The target is a bacterial winged helix-turn-helix transcriptional regulator.

Target sequence: MKKLKVHTAQPSCNPLAKLFEQLSGQWTLYILCVLDTDGSLRFGELRSKVEGISTKVLTERLRMLEAAGIIHRYHEPTIPPKVTYSLTNHGKELSESMEHLCELASRWYGDEKEMAD

Starting binder: SPRRRRRLIAEIIEAFPALIKIIRALMRIRDYLREHPGSGPENRALIEEKRQLQREDKRAERKLERLVKALRELDEADN

Here is the predicted structure of the unmutated complex.
Amino acid sequence: MKKLKVHTAQPSCNPLAKLFEQLSGQWTLYILCVLDTDGSLRFGELRSKVEGISTKVLTERLRMLEAAGIIHRYHEPTIPPKVTYSLTNHGKELSESMEHLCELASRWYGDEKEMAD
Amino acid sequence: SPRRRRRLIAEIIEAFPALIKIIRALMRIRDYLREHPGSGPENRALIEEKRQLQREDKRAERKLERLVKALRELDEADN
């Protein structure tokens, strides 16, 4: 079991702000939701499921997400070559955290009685 | 400004779930339309709802980008 080290208290290097920056680009959350829901997908399948995205933008976002460790890119040397994309363990943890955030927001703001103090 | 930072973070935290809900609704409509091809009144209504949600998605994405940029700029100013 590896203990997660949290560095959220530092204003100028806030890890939360960095995470938001990685997730806030156009199409990024859509791509993550599709991979979380539909699993491992080839590029064409992913492009088809993220309706409206261009090939160029999808390529750029996937490179960024792979570099950030949020997705895996698997290359199988078949004929034709098979390349698939899926969430890493970190990507799955992120998706689960976002689901918890959605549920928390519903509880806090659904009744409109939170944060009175 | 610690007060402004907290407000920005709260807005971002609220904006992420809102955007995710829109995306999930788009994915449900996409799946339904692909499994039930046709031009009946139910599908036409869902296509119109999809278009409305796509506009909301674009607006929500721009709002999130502005909030995150504002937070980054605030953090840079505070060192």

Every structure and binding change here is a computed prediction, not a laboratory measurement.

Q: The first step changes the binder's R to G at position 34 and V to I at position 68. R34, in helix 1, hydrogen-bonds to target S48 and forms a salt bridge with E51; V68, in helix 2, rests against target F20, E21 and S24. Is predicted binding better, worse or tied?

A: Worse. I68 keeps the same neighbours, while G34 loses its polar links. That loss is the likelier cause, though neither substitution is tested alone.

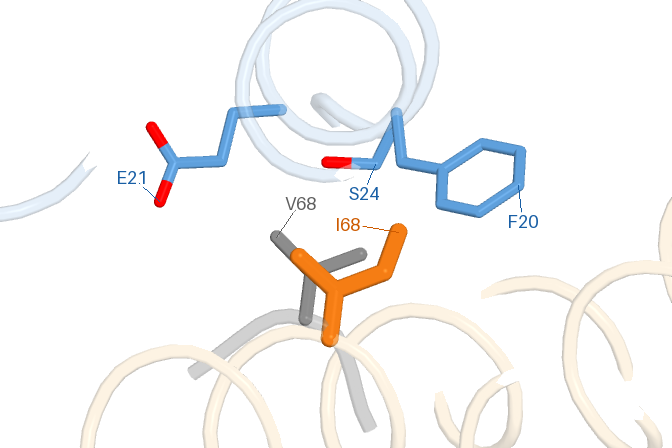
V to I at position 68 beside target F20, E21 and S24, with the old side chain gray, the new one orange and target residues blue. Only one of the repeated predictions is pictured each time, with dashes for its possible hydrogen bonds; the discussion ignores those that don't recur across predictions.

Q: Take M to I at position 27 and E to Y at position 65. M27 lies against target C33, V34 and T37; E65 hydrogen-bonds to the target's Q26 backbone. True or false: the variant is predicted to bind less tightly than the parent sequence.

A: True. I27 keeps those partners, but Y65 finds no lasting contact. The lost hydrogen bond or isoleucine's shorter reach may matter, as may binder R34 now sitting near the like-charged target K49.

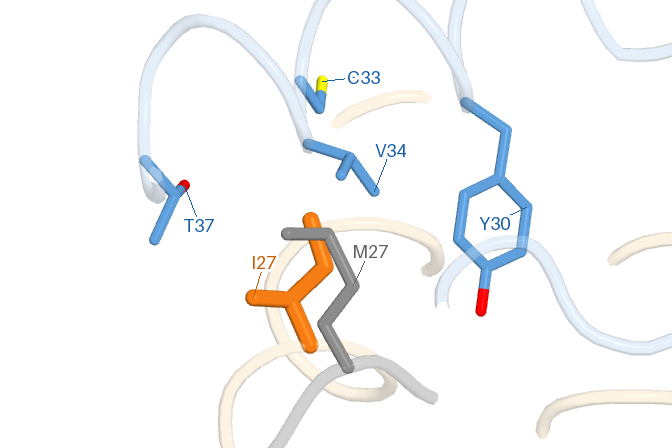
M to I at position 27, with target C33, V34 and T37.

Q: Binder F16 touches target F20, L23 and L29, and E61 touches Q26. With F to H at position 16 and E to Y at position 61, would predicted binding get stronger?

A: No, it would weaken. H16 adds target M98, and Y61 lies along S24 to Q26 and hydrogen-bonds to the L29 backbone. However, binder I13, E65 and V68 lose their contacts with target L101, Q26 and S24, respectively. Polar histidine may also suit this greasy patch poorly.

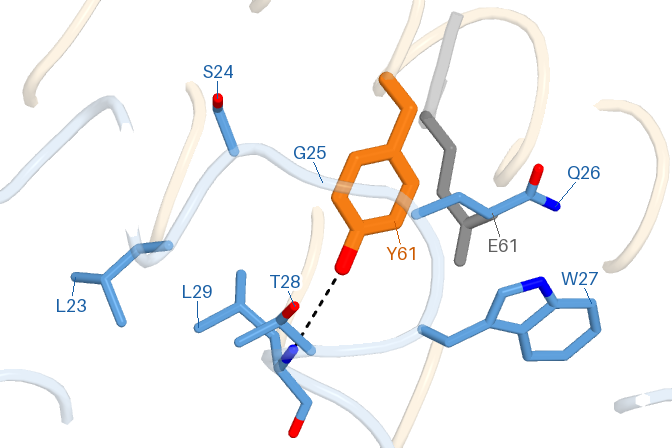
E to Y at position 61, with target L23 through L29.

Q: Does V to F at position 68, where valine meets target F20, E21 and S24, strengthen or weaken the modelled complex?

A: It weakens it greatly, leaving no reliable binding pose. The ring is probably too bulky for this spot.

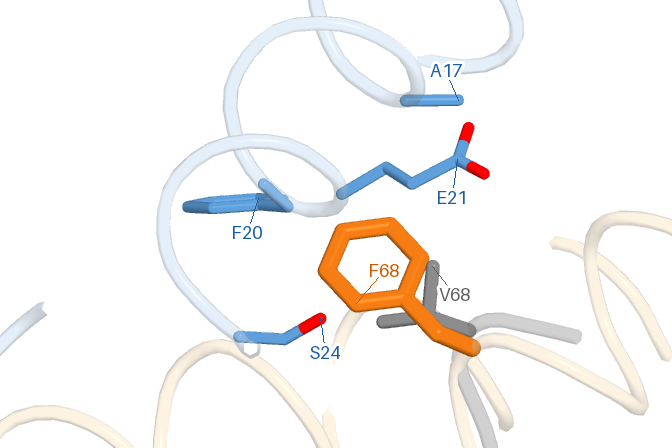
V to F at position 68, with target F20, E21 and S24.

Q: Binder R5 has no stable target contact, while P17 sits against target L101, C102 and A105. Can I order R to Q at position 5 with P to N at position 17 without expecting to lose binding?

A: Yes, predicted binding holds about steady. Q5 grazes target C13 and N17 keeps only C102, suggesting that proline's wider contact is dispensable. The parent sequence stays.

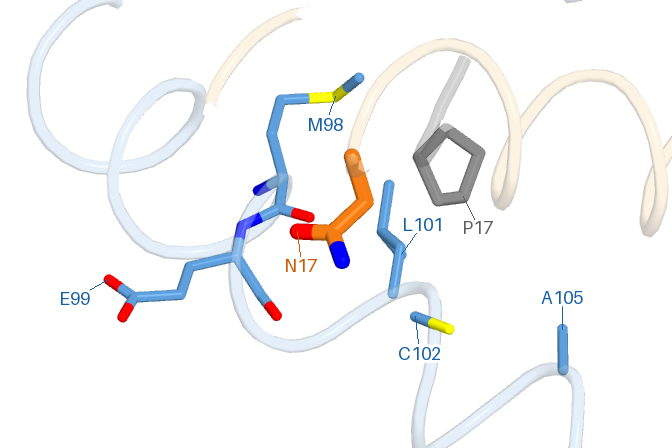
P to N at position 17, with target L101, C102 and A105.

Q: Consider F to I at position 16, where the ring meets target F20, L23 and L29. Is predicted binding better, worse or tied?

A: Much better, and this becomes the parent sequence. I16 touches target F20 and M98, while binder E65 loses its hydrogen bond to Q26. A compact, branched hydrophobic side chain probably fits between these nonpolar residues more comfortably than a ring.

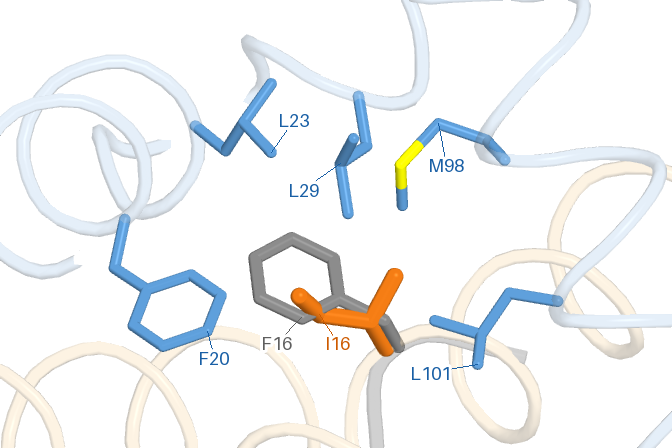
F to I at position 16, with target F20, L23, L29 and M98.

Q: Binder L64, in helix 2, rests on target S24. True or false: G in place of L at position 64 lowers predicted binding.

A: True, and sharply; the binder can no longer be placed with confidence. Glycine removes the packing side chain and may also loosen the helix.

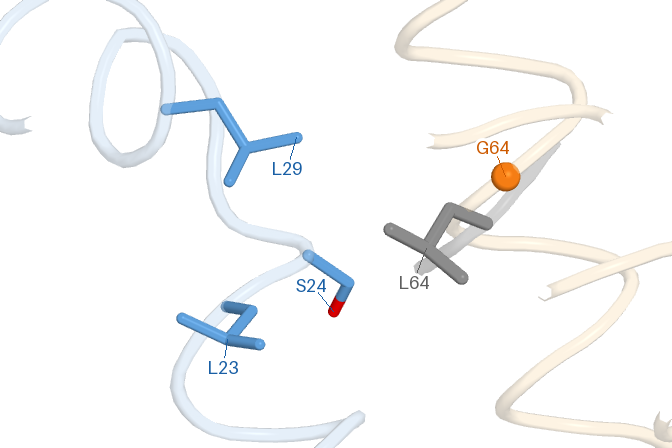
L to G at position 64, with target L23, S24 and L29.

Q: Binder I16 touches target F20 and M98. R30 forms a salt bridge with target D38, hydrogen-bonds to the K49 backbone and lies against K49 and E51. With I to N at position 16 and R to W at position 30, would predicted binding get stronger?

A: No, it would weaken greatly, with no dependable pose. Either could be responsible: asparagine brings a polar group into a hydrophobic patch, and tryptophan cannot form arginine's salt bridge.

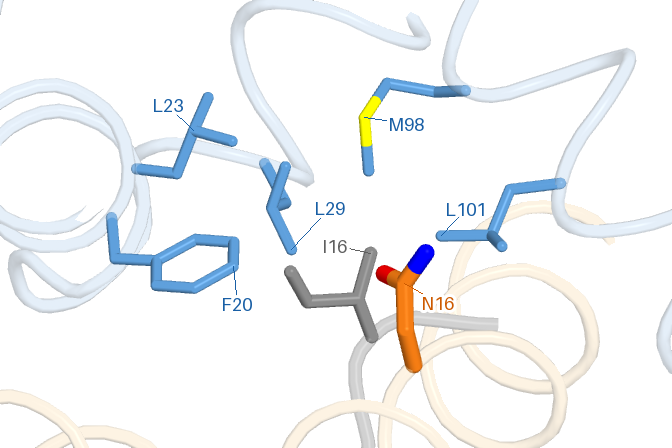
I to N at position 16, overlaid on the parent's pose, with target F20 and M98.

Q: Binder I20, in helix 1, nestles against target C33, M98 and C102. Does I to N at position 20 strengthen or weaken the modelled complex?

A: It weakens it greatly. N20 only brushes C33 and M98, and binder R24's new contacts with target C33, D36 and T37 do not compensate. This sulfur-rich pocket appears to need a nonpolar occupant.

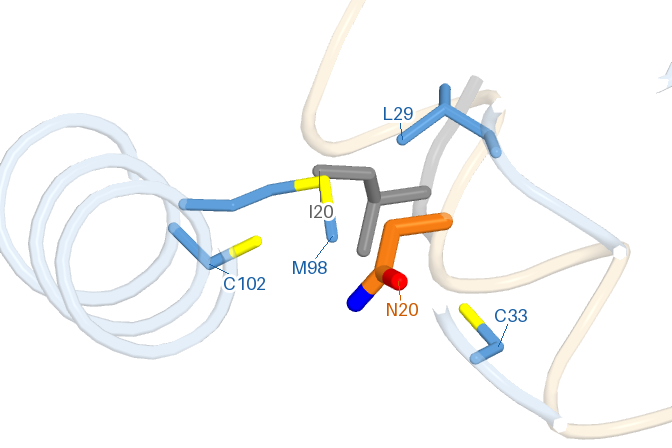
I to N at position 20, with target C33, M98 and C102.

Q: Binder R5 skims target C13 and N14, and L64 rests on S24. Can I order R to E at position 5 with L to E at position 64 without expecting to lose binding?

A: No, predicted binding drops steeply and the pose becomes uncertain. Given the glycine result, losing L64 is the main suspect, although reversing the charge at position 5 could contribute.

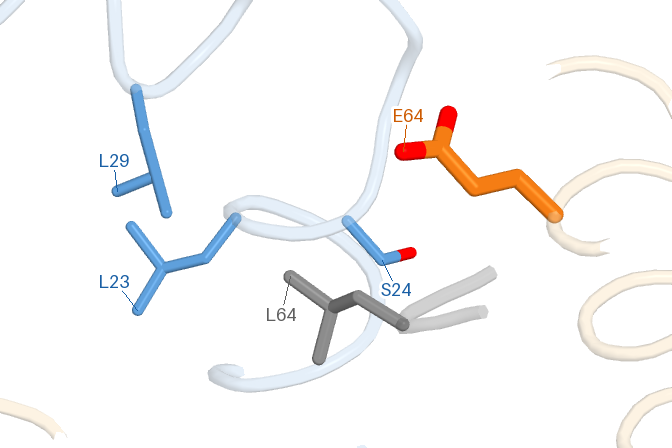
L to E at position 64, overlaid on the parent's pose, with target L23, S24 and L29.

Q: Try I to W at position 23, where isoleucine fits against target L29, Y30 and C33. Is predicted binding better, worse or tied?

A: Far worse, with no trustworthy arrangement of the complex. Both residues are hydrophobic, so tryptophan's size is the likely problem.

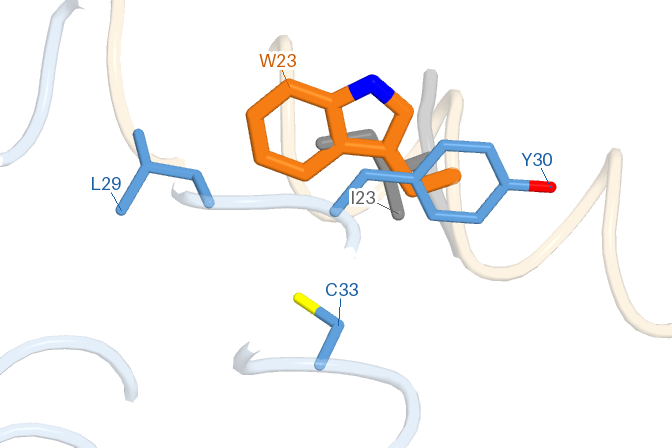
I to W at position 23, with target L29, Y30 and C33.

Q: Binder E61 now hydrogen-bonds to the target's W27 backbone, and D75 lightly touches N14 and A17. True or false: E to M at position 61 with D to Q at position 75 lowers predicted binding.

A: True, by a wide margin, and no convincing pose emerges. Methionine cannot replace the carboxylate's hydrogen bond to this loop, a plausible cause, though Q75 is not ruled out.

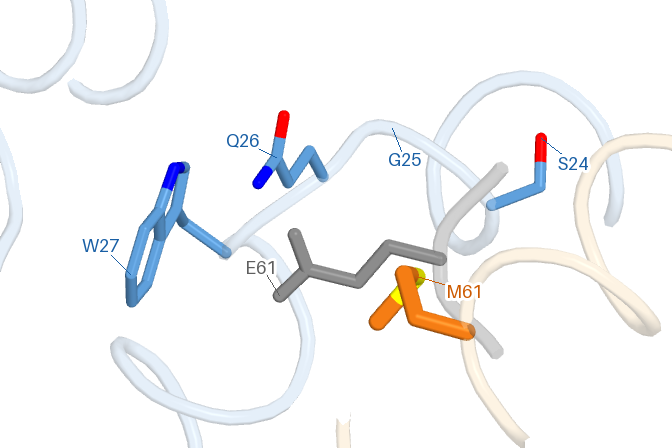
E to M at position 61, with target S24 through W27.

Q: Near the end of helix 2, binder L71 meets target A17, and D75 skims N14 and A17. With L to I at position 71 and D to L at position 75, would predicted binding get stronger?

A: No, it would weaken. I71 loses steady contact, and L75 only grazes target P11, N14 and A17. Isoleucine branches nearer the backbone and may lack leucine's reach at position 71.

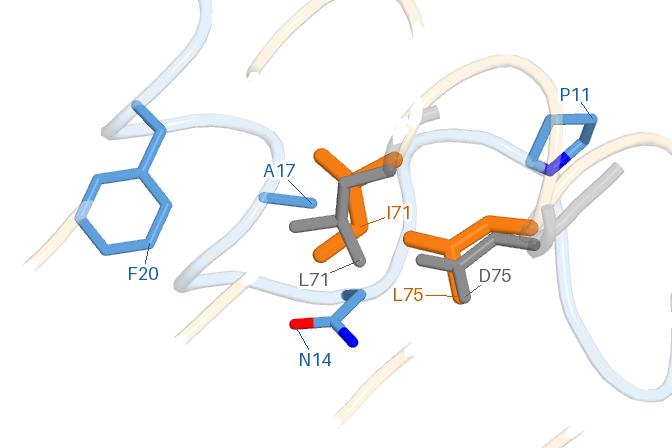
L to I at position 71 and D to L at position 75, with target P11, N14 and A17.

Q: Binder R6 has no lasting target contact, and D75 only brushes target N14 and A17. Do R to A at position 6 and D to I at position 75 together strengthen or weaken the modelled complex?

A: They strengthen it, and both enter the parent sequence. A6 stays clear of the target, while I75 settles against target C13. That nonpolar contact may help, but so may alanine's helix preference or reduced repulsion among the binder's arginines.

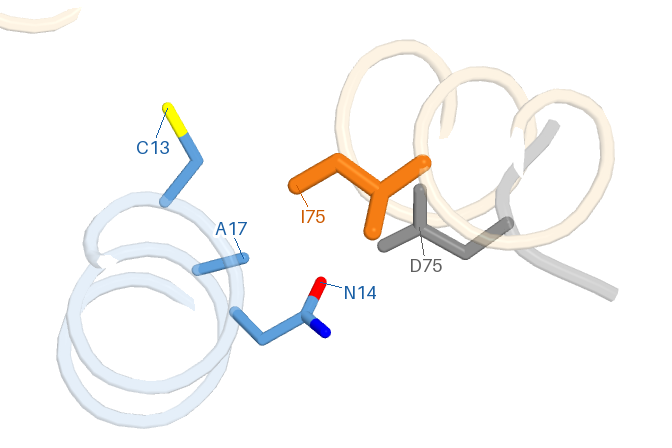
D to I at position 75, with target C13, N14 and A17.

Q: Binder R5 now lies against target C13, and I9 against L16. Can I order R to M at position 5 with I to L at position 9 without expecting to lose binding?

A: Yes, predicted binding is about unchanged, so the parent sequence stays. M5 keeps C13, and L9 lightly touches target C13, L16 and F20. This edge of the interface seems tolerant.

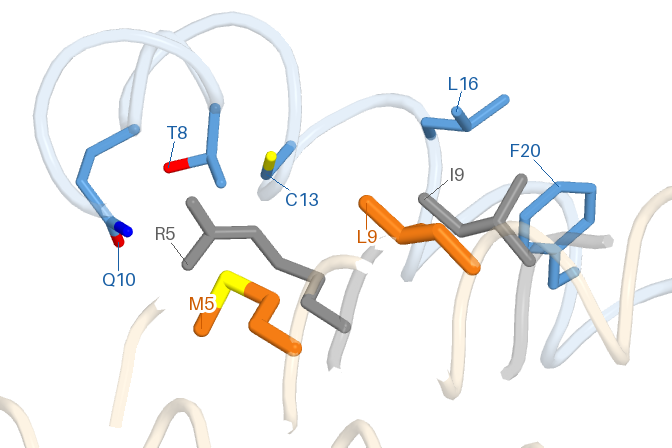
R to M at position 5 and I to L at position 9, with target C13, L16 and F20.

Q: Binder A18 makes no steady target contact, and L19 touches target L29. With A to R at position 18 and L to Q at position 19, is predicted binding better, worse or tied?

A: Better, and both are kept. R18 has no regular partner, Q19 still touches L29, and binder I9 gains target F20. These contacts do not clearly explain the improvement.

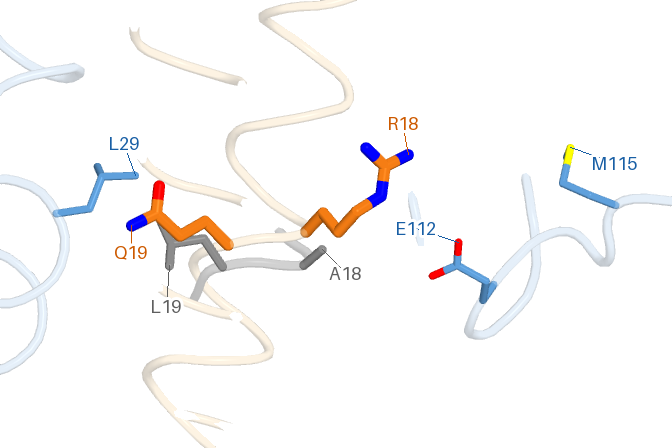
A to R at position 18 and L to Q at position 19, with target L29, E112 and M115.

That variant is the best overall, predicted to bind far better than the start through a confidently modelled interface. Its new residues are A6, I16, R18, Q19 and I75.

Final binder: SPRRRARLIAEIIEAIPRQIKIIRALMRIRDYLREHPGSGPENRALIEEKRQLQREDKRAERKLERLVKALRELIEADN

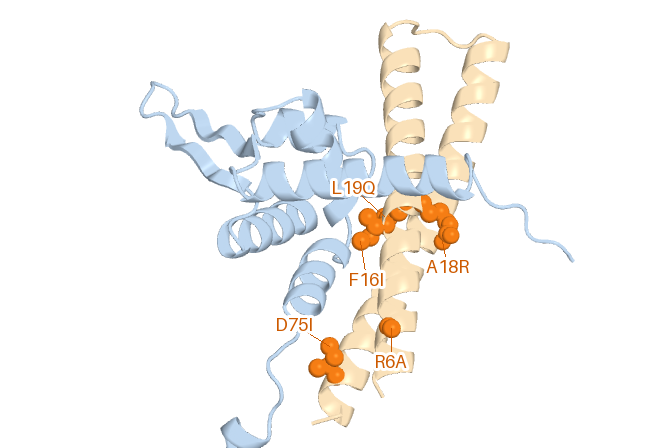
The final complex, with target pale blue, binder pale orange and side chains that differ from the start as orange spheres.

Against this target, the predictions favor medium-sized hydrophobic side chains on binder helix 1: I16, I20 and I23 cover target F20, L29, Y30, C33, M98 and C102. On helix 2, they favor L64 against target S24 and compact V68 against F20, E21 and S24. With less certainty, since they change only in pairs, they also favor binder M27, L71 and I75 for packing, R30 and R34 for polar links around target S48 to E51, and E61 for the target's W27 backbone. Binder positions 5, 9 and 17 appear more forgiving. The predictions argue against large rings at binder positions 16, 23 and 68, a polar residue at 20, and giving up the leucine at 64.